Researcher: How does an antibody grip a site where helices present greasy tyrosine rings beside acidic side chains, with polar loops on either side? That is the problem posed by this YqzH-like protein from Bacillaceae.

The target sequence is MDEKFLLKMLRNSFLQYGRDLNEDPLSKDDYIQLIKKAAIEKDPNTEWYEVIEDVVYAYITNQE

The starting antibody Fv is VH: QVQLVQSGAEVKKPGASVKVSCKAFGYTFTKSFTHWVRQAPGQGLEWVGWINLKYGAANYAQKFQGRVTMTRDTSISTAYMELSRLRSDDTAVYYCARNTNGLRNLGIWGQGTMVTVSS VL: DIQMTQSPSSVSASVGDRVTIACRASESISKKLNWYQQRPGKAPQLLIYAASTLHSGVPSRFSGSGSGTDFTLTINSLQPEDFATYYCQQSFSLKGTFGGGTKLEIK

Folding the sequences together gives this model.
């Protein structure tokens, strides 16, 4: 998976929820953990944008 | 314990606006979304929209785009839904609900606010 | 918006019966399907999320299944408190639409 596309999906997902990562960036640690969690949760039956939406929502709501 | 308490019933004329409040009790107000769902008498549930309580960004059902505004006041843990240019078919109980389980499902609901629009 | 269609619109059943309620999405929603119960005059209550996961405190006689577009709520042994209206809701998109509801009535 191209990291550029994952970053774009991540930025779009945060923006939909009201966080502009250009103005309020993720820490490097948070970025790495979100991408790592997405890679773990991705499977052949889900699309990358779905997984990114899920990990972003969980991050925003601070759940498990 | 998380609880949502809504403002009281409203009676409005066509063309007016109504603003319903939803006060949250408990922790994590800014780490949650408030959804608004309405139910016309004898009818089903209709999703109106949500607001991210930290950033104030909202997303509305297409049907309400341009007539609904969702806001919040984090200092008093209260979310608001304002619906403008009311018409008789906006008569409904309006519920606020909170996401749960770290997902978009709605596990906590307010008691509902009846809004009646009549001439 | 993703449209959710429930069937049947109403069903009559007796205490102890097994009841199945169907929900269909206009496009694939993966397993992002929630079920709610609403008793007359009350706010809805979450029963099931992620198609098959029971919400905290929900009795095991409730179960959900499905993925993609077709989903089912099953109540294996109806109790008097189960006579209510049931709604499905997709939470796949940002705009979480509801089905039209299924009223479960005592026979």
């Amino acid at each position: 998976m191209d990291e550029k596309f994952l970053l774009k999906m991540l930025r779009n997902s945060f923006l939909q929820y009201g966080r502009d990562l250009n103005e309020d960036p993720l820490s490097k640690d948070d970025y790495i953990q979100l991408i790592k969690k997405a890679a773990i949760e991705k499977d052949p039956n889900t699309e990358w944008y779905e997984v990114i939406e899920d990990v972003v929502y969980a991050y925003i709501t601070n759940q498990e | 314990q998380v609880q949502l308490v809504q403002s009281g019933a409203e009676v409005k004329k066509p063309g007016a606006s109504v603003k319903v409040s939803c006060k949250a009790f408990g922790y994590t107000f800014t780490k949650s979304f408030t959804h608004w769902v309405r139910q016309a008498p004898g009818q089903g549930l209709e999703w109106v929209g949500w607001i991210n309580l930290k950033y104030g960004a909202a997303n509305y059902a297409q049907k309400f785009q341009g007539r609904v505004t969702m806001t919040r006041d984090t200092s008093i843990s209260t979310a608001y839904m304002e619906l403008s240019r009311l018409r008789s078919d906006d008569t409904a109980v309006y519920y606020c609900a909170r996401n749960t389980n770290g997902l978009r499902n709605l596990g906590i609901w307010g008691q509902g606010t009846m809004v009646t629009v009549s001439s | 918006d993703i449209q959710m269609t429930q069937s049947p619109s109403s069903v009559s059943a007796s205490v102890g019966d097994r009841v199945t309620i169907a929900c269909r999405a206009s496009e694939s929603i993966s397993k992002k399907l929630n079920w709610y119960q609403q008793r007359p005059g009350k706010a809805p209550q979450l029963l099931i999320y992620a198609a098959s996961t029971l919400h905290s405190g929900v009795p095991s006689r409730f179960s959900g299944s499905g993925s993609g577009t077709d989903f089912t709520l099953t109540i294996n042994s109806l109790q008097p408190e189960d006579f209510a209206t049931y709604y499905c809701q997709q939470s796949f998109s940002l705009k979480g639409t509801f089905g039209g509801g299924t009223k479960l009535e005592i026979k």

Modeller: Every structure and binding verdict here comes from computation rather than experiment. Binder residues carry HC or LC, for heavy or light chain, and unprefixed residues are the target's. Numbering runs sequentially along each chain, not by an antibody scheme.

Researcher: What does HC K31S do, in CDR-H1?

Modeller: Predicted binding is essentially unchanged. The lysine rests against target Asn62, while serine rests against Gln63, apparently an even trade. The starting design remains the current lead.

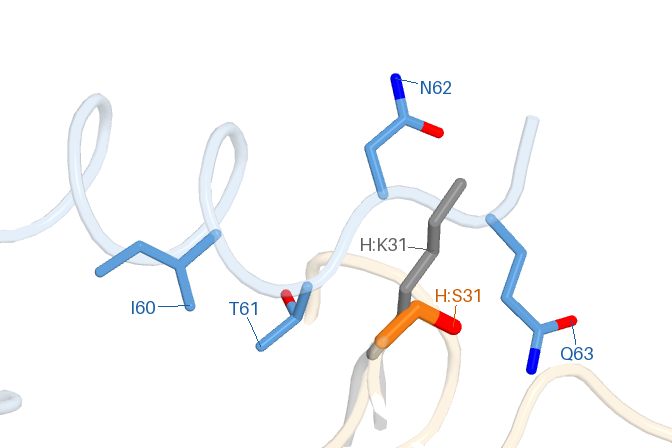
HC K31S near Asn62 and Gln63, with the old side chain gray, the new one orange and target residues blue. Here and below, any dashes link polar atoms that lie close in one sampled model; the text goes by what most predictions agree on, which may be fewer bonds.

Researcher: And HC F33N, in the same loop?

Modeller: It makes little difference to predicted binding, so the lead stands. Phenylalanine lies against Tyr17, Tyr57, Ile60 and Thr61, a patch that asparagine only grazes. Hydrogen bonds to Tyr17 and Asp24 disappear elsewhere, but new packing on Tyr17 and a bond from HC Asn99 to Thr61 may compensate.

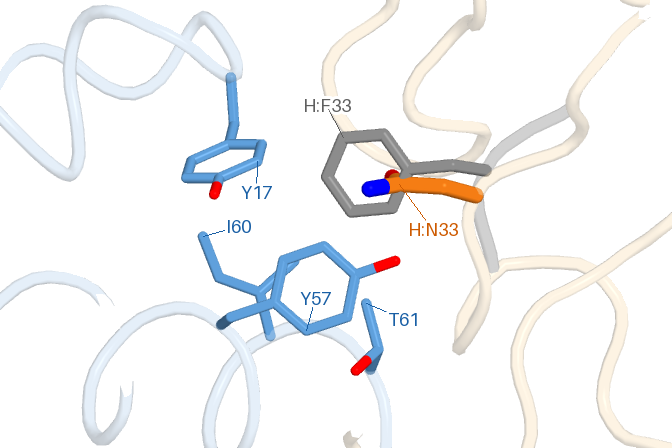
HC F33N with target Tyr17, Tyr57, Ile60 and Thr61.

Researcher: What about HC F33I, Y55R and R104I together, one in each heavy-chain CDR?

Modeller: That variant is predicted to impair binding severely and is dropped. In the lead, HC Tyr55 lies on Gly18 and Arg19 and hydrogen-bonds to Asp24, while HC Arg104 forms salt bridges with Glu53 and Asp54. Replacing both along with HC Phe33 may remove too much, but the variant cannot be placed reliably, and no single swap can be blamed.

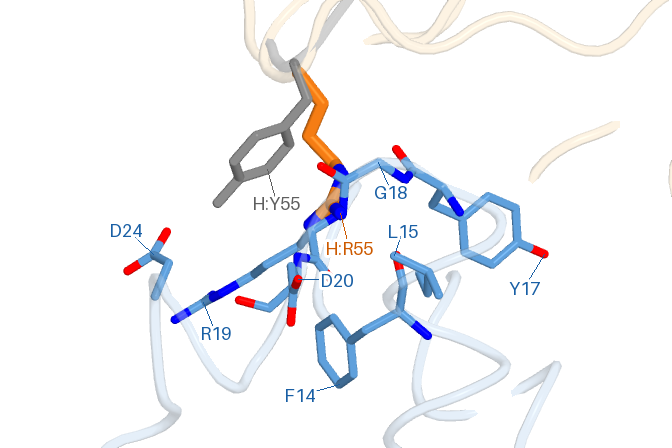
HC Y55R, with the variant overlaid on the earlier pose, near target Gly18, Arg19 and Asp24.

Researcher: How does LC K32R fare, in CDR-L1?

Modeller: Predicted binding is reduced, so lysine stays. Both side chains form a salt bridge with Asp54, and HC Asn99 even gains contact with Thr61, so the contacts don't explain the decline.

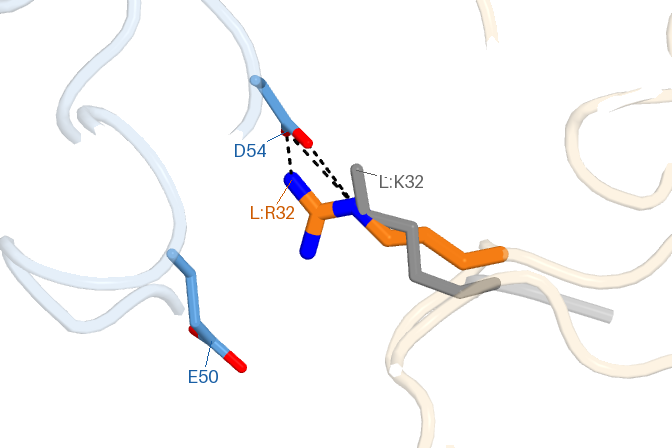
LC K32R beside target Glu50 and Asp54.

Researcher: And LC L94Y, in CDR-L3?

Modeller: This swap is predicted to diminish binding and is not kept. Leucine sits against both Gln16 and Tyr17, whereas tyrosine retains only Gln16. The larger, flatter side chain probably fits less well beside the target's ring.

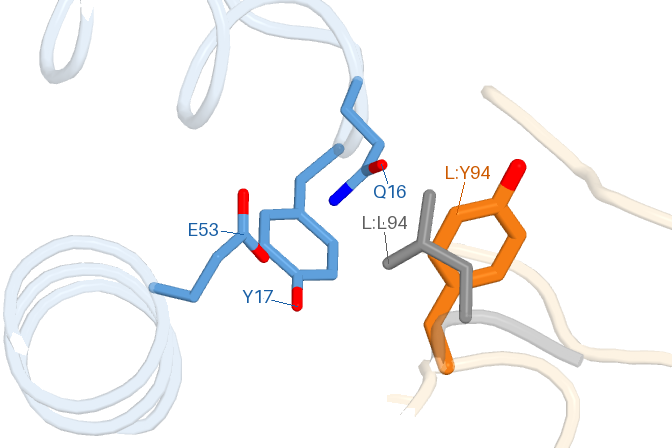
LC L94Y beside target Gln16 and Tyr17.

Researcher: What happens with HC N101S, in CDR-H3?

Modeller: It is predicted to boost binding, and this variant becomes the current lead. Asparagine only brushes Gln63, while serine nestles against it and hydrogen-bonds to its backbone. HC Tyr27 now touches Gln63 too, and the backbones of HC Thr28 and HC Lys31 bond to it. The smaller side chain seems to let the target's tail settle against CDR-H1.

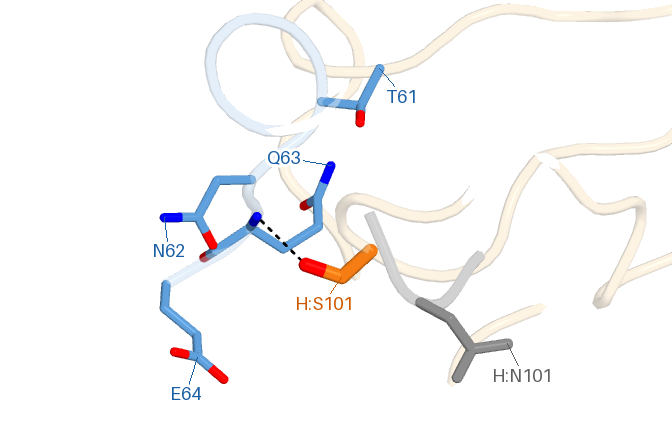
HC N101S, with the old binder overlaid on the new pose, near target Asn62 and Gln63.

Researcher: Suppose that lead takes HC F33L, A58T and N99P.

Modeller: Predicted binding is improved, and all three carry forward. HC Leu33 keeps Tyr17 and Tyr57 but gives up Ile60 and Thr61. In CDR-H3, HC Pro99 covers Tyr57 and Thr61 as asparagine does, perhaps while stiffening the loop. HC position 58, in CDR-H2, makes no lasting contact either way. HC Ser101 gains a hydrogen bond to Asn62, while HC Arg104 loses its Tyr17 bond and Glu53 salt bridge. The credit cannot be divided among the swaps.

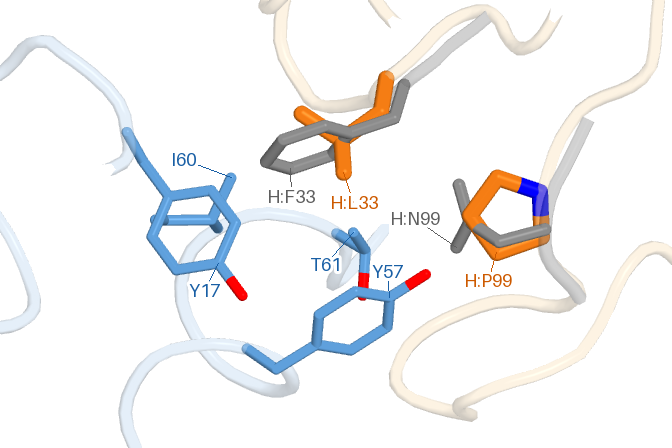
HC F33L and N99P with target Tyr17, Tyr57, Ile60 and Thr61.

Researcher: Then HC L33Y?

Modeller: Predicted binding is sharply reduced, so leucine stays. Tyrosine keeps Tyr17 and reaches Ile60 and Thr61 but leaves Tyr57, and HC Asn52 loses its bond to the Tyr17 backbone. HC F33N loses that bond without penalty, so the trouble may instead lie in fitting a hydroxyl-tipped ring into this patch.

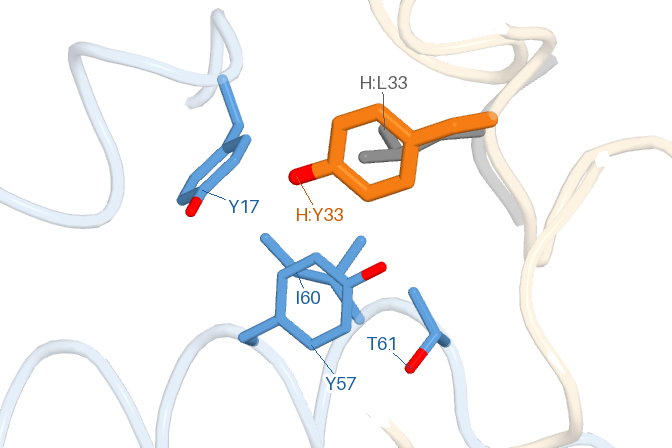
HC L33Y among target Tyr17, Tyr57, Ile60 and Thr61.

Researcher: What does a charge do in CDR-H3, with HC L103K?

Modeller: Predicted binding holds about level, and the lead is retained. Leucine and lysine both merely skim Tyr57 and Thr61, and the charge finds no partner.

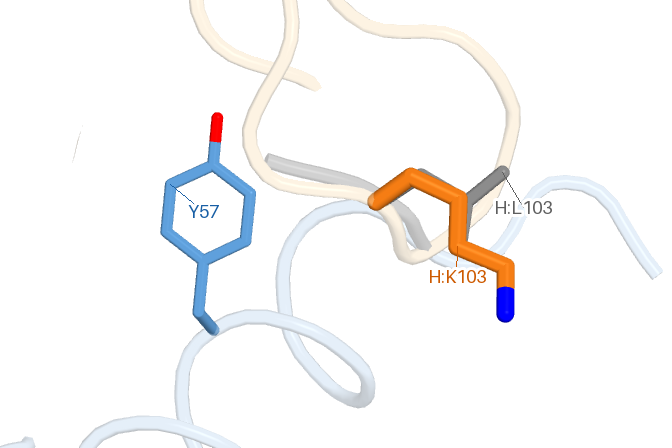
HC L103K near target Tyr57.

Researcher: And an aromatic ring there, HC L103F?

Modeller: Again predicted binding is about the same. The ring could in principle stack on Tyr57, but its contact is as marginal as leucine's.

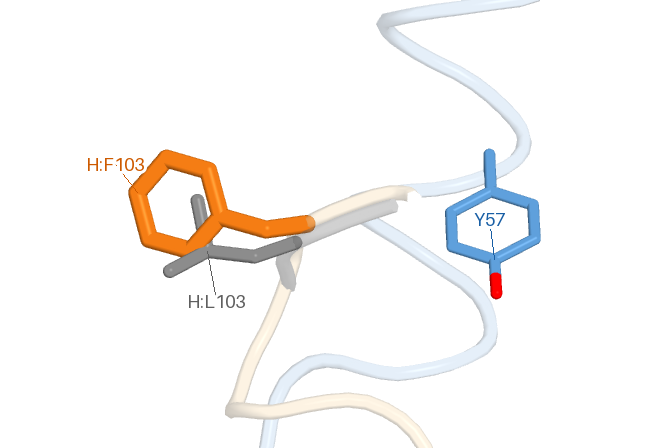
HC L103F near target Tyr57.

Researcher: What about a neutral amide, HC L103Q?

Modeller: That also leaves predicted binding unchanged, with the same glancing contacts. Leucine stays, though this side chain appears to contribute little.

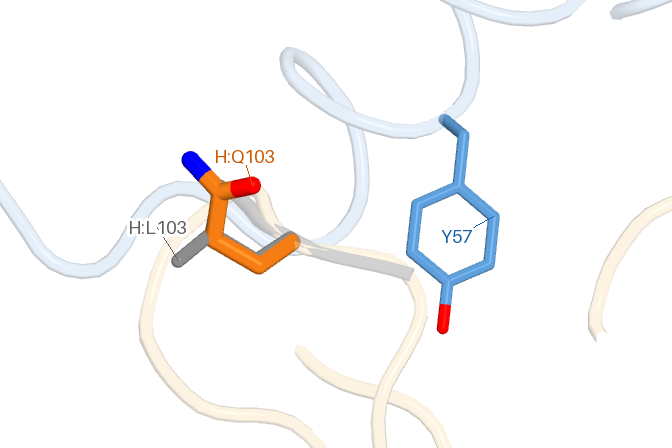
HC L103Q near target Tyr57.

Researcher: How about HC L53N, in CDR-H2?

Modeller: The swap is predicted to improve binding and joins the current lead. Neither residue holds a contact with the target, so the interface offers no explanation. An effect on loop shape is possible, but that is conjecture.

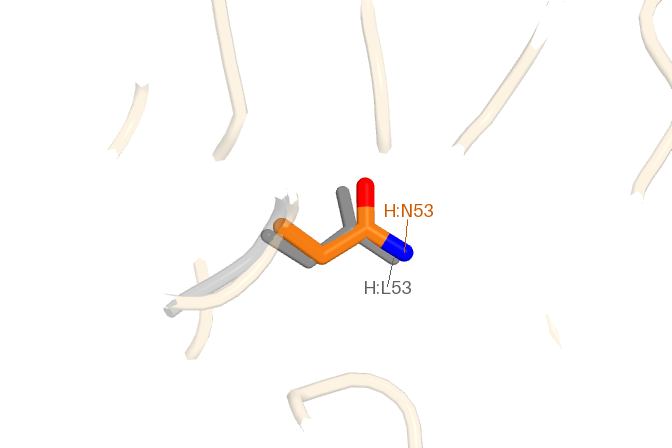
HC L53N, with no target residue close enough to draw.

Researcher: What follows from HC R104P, in CDR-H3?

Modeller: Predicted binding hardly moves, and the lead keeps arginine. Proline gives up the Asp54 salt bridge and a hydrogen bond to the Glu53 backbone, yet still presses on Tyr57. That packing may matter more than the polar links, which must compete with water.

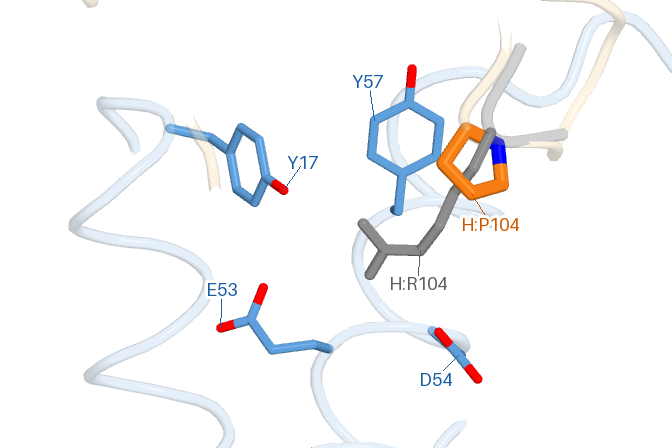
HC R104P with target Glu53, Asp54 and Tyr57.

Researcher: And HC G102S, nearby?

Modeller: It is predicted to impair binding, so glycine stays. The glycine backbone hydrogen-bonds to Thr61, whereas serine leans on Ala58 instead. HC Tyr27, HC Thr28 and HC Lys31 also lose their hold on Gln63. Glycine probably permits a close approach or a backbone turn that a side chain disrupts.

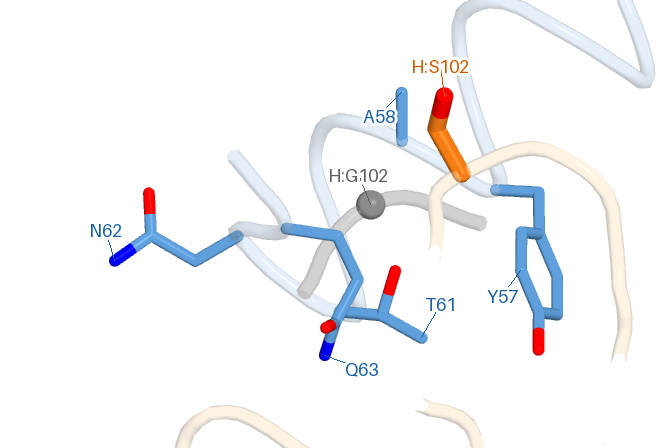
HC G102S near target Ala58, Thr61 and Gln63.

Researcher: What does HC R104K give?

Modeller: Predicted binding is effectively unchanged, as is the lead. Lysine preserves the Asp54 salt bridge and the Tyr57 packing but drops the bond to the Glu53 backbone, which again looks dispensable.

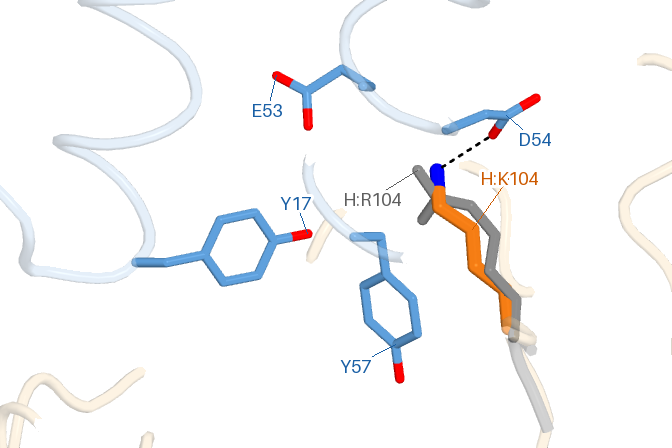
HC R104K with target Glu53, Asp54 and Tyr57.

Researcher: Consider HC S32H in CDR-H1, with HC R98N and N105D in CDR-H3.

Modeller: Together they are predicted to diminish binding, and none is kept. HC His32 retains only a faint touch on Gln63, losing those on Ile60 and Thr61. HC Asn98 loses arginine's slight contact with Gln63, and HC Asp105 still just skirts Tyr57. Such small changes explain little, though a more negative binder may suit this acidic target poorly.

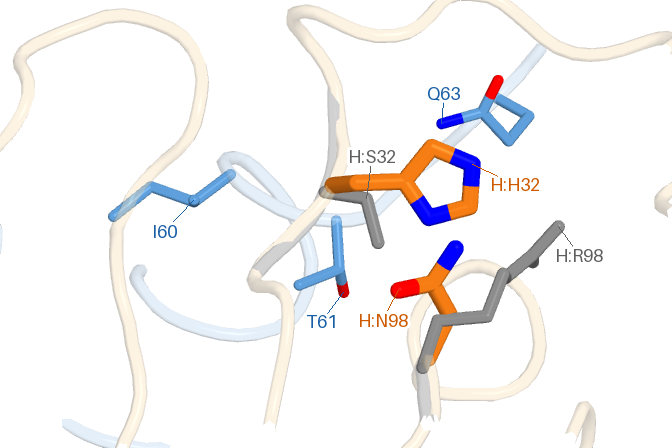
HC S32H and R98N near target Ile60, Thr61 and Gln63.

Researcher: And LC F92H, in CDR-L3?

Modeller: Predicted binding stays much the same, so phenylalanine remains. Its ring lies against Glu50, which histidine scarcely reaches, suggesting that this contact adds little.

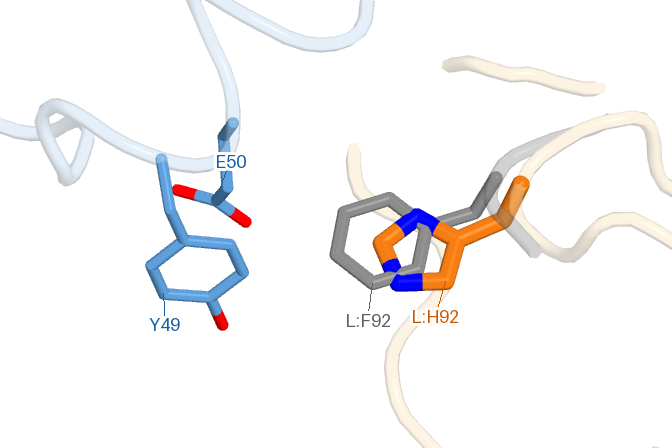
LC F92H beside target Tyr49 and Glu50.

Researcher: What about HC T28Q and L33R in CDR-H1, with HC N52M in CDR-H2?

Modeller: This variant is predicted to impair binding greatly and is set aside. HC Gln28 adds a bond to Gln63, and HC Arg33 still meets Tyr17 and Tyr57. HC Met52 trades the Tyr17 backbone bond for packing on Tyr17 and Ile60. Meanwhile HC Tyr55 loses its bonds to Arg19 and Asp24, and HC Pro99 leaves Tyr57. A charge in the greasy patch and the broken hydrogen bonds are plausible causes, but neither is isolated.

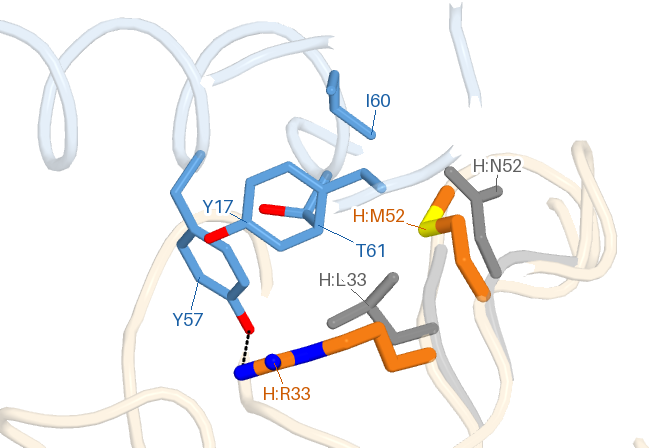
HC L33R and N52M with target Tyr17, Tyr57, Ile60 and Thr61.

Researcher: Which design ranks highest overall?

Modeller: The one carrying HC F33L, L53N, A58T, N99P and N101S. Its predicted binding is greatly improved over the start, and its interface is modelled with confidence.

Its sequence is VH: QVQLVQSGAEVKKPGASVKVSCKAFGYTFTKSLTHWVRQAPGQGLEWVGWINNKYGATNYAQKFQGRVTMTRDTSISTAYMELSRLRSDDTAVYYCARPTSGLRNLGIWGQGTMVTVSS VL: DIQMTQSPSSVSASVGDRVTIACRASESISKKLNWYQQRPGKAPQLLIYAASTLHSGVPSRFSGSGSGTDFTLTINSLQPEDFATYYCQQSFSLKGTFGGGTKLEIK

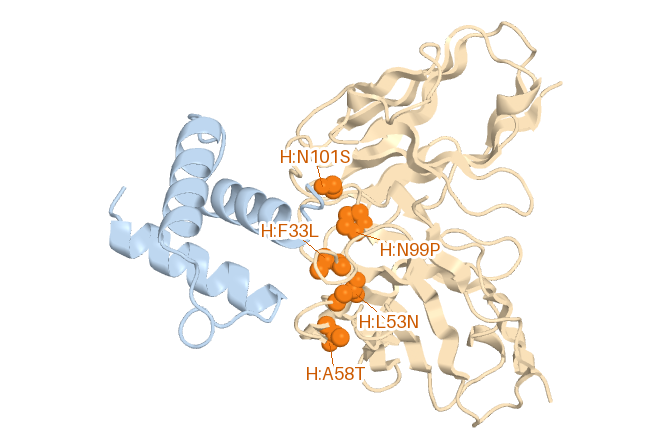
The whole final complex, with the target pale blue, the binder pale orange and side chains that differ from the start as orange spheres.

Researcher: So what does this target want from a binder?

Modeller: The predictions favor snug nonpolar cover for Tyr17 and Tyr57. HC Leu33 touches both, HC Trp50 and LC Leu94 flank Tyr17, and HC Pro99 and HC Arg104 meet Tyr57. They also favor small CDR-H3 residues, with HC Ser101 and HC Gly102 hydrogen-bonding along Thr61 to Gln63. HC Asn52 and HC Tyr55 supply hydrogen bonds around the loop that follows Tyr17. Lysine is preferred to arginine at LC 32, opposite Asp54, and asparagine to leucine at HC 53, both for unclear reasons.

There is latitude at HC 31, HC 103 and LC 92, and HC 104 accepts lysine or proline, both of which keep the Tyr57 contact. The predictions argue against tyrosine at HC 33 or LC 94, against even a serine side chain at HC 102 and, less certainly, against putting charge in the aromatic patch or making CDR-H3 more acidic.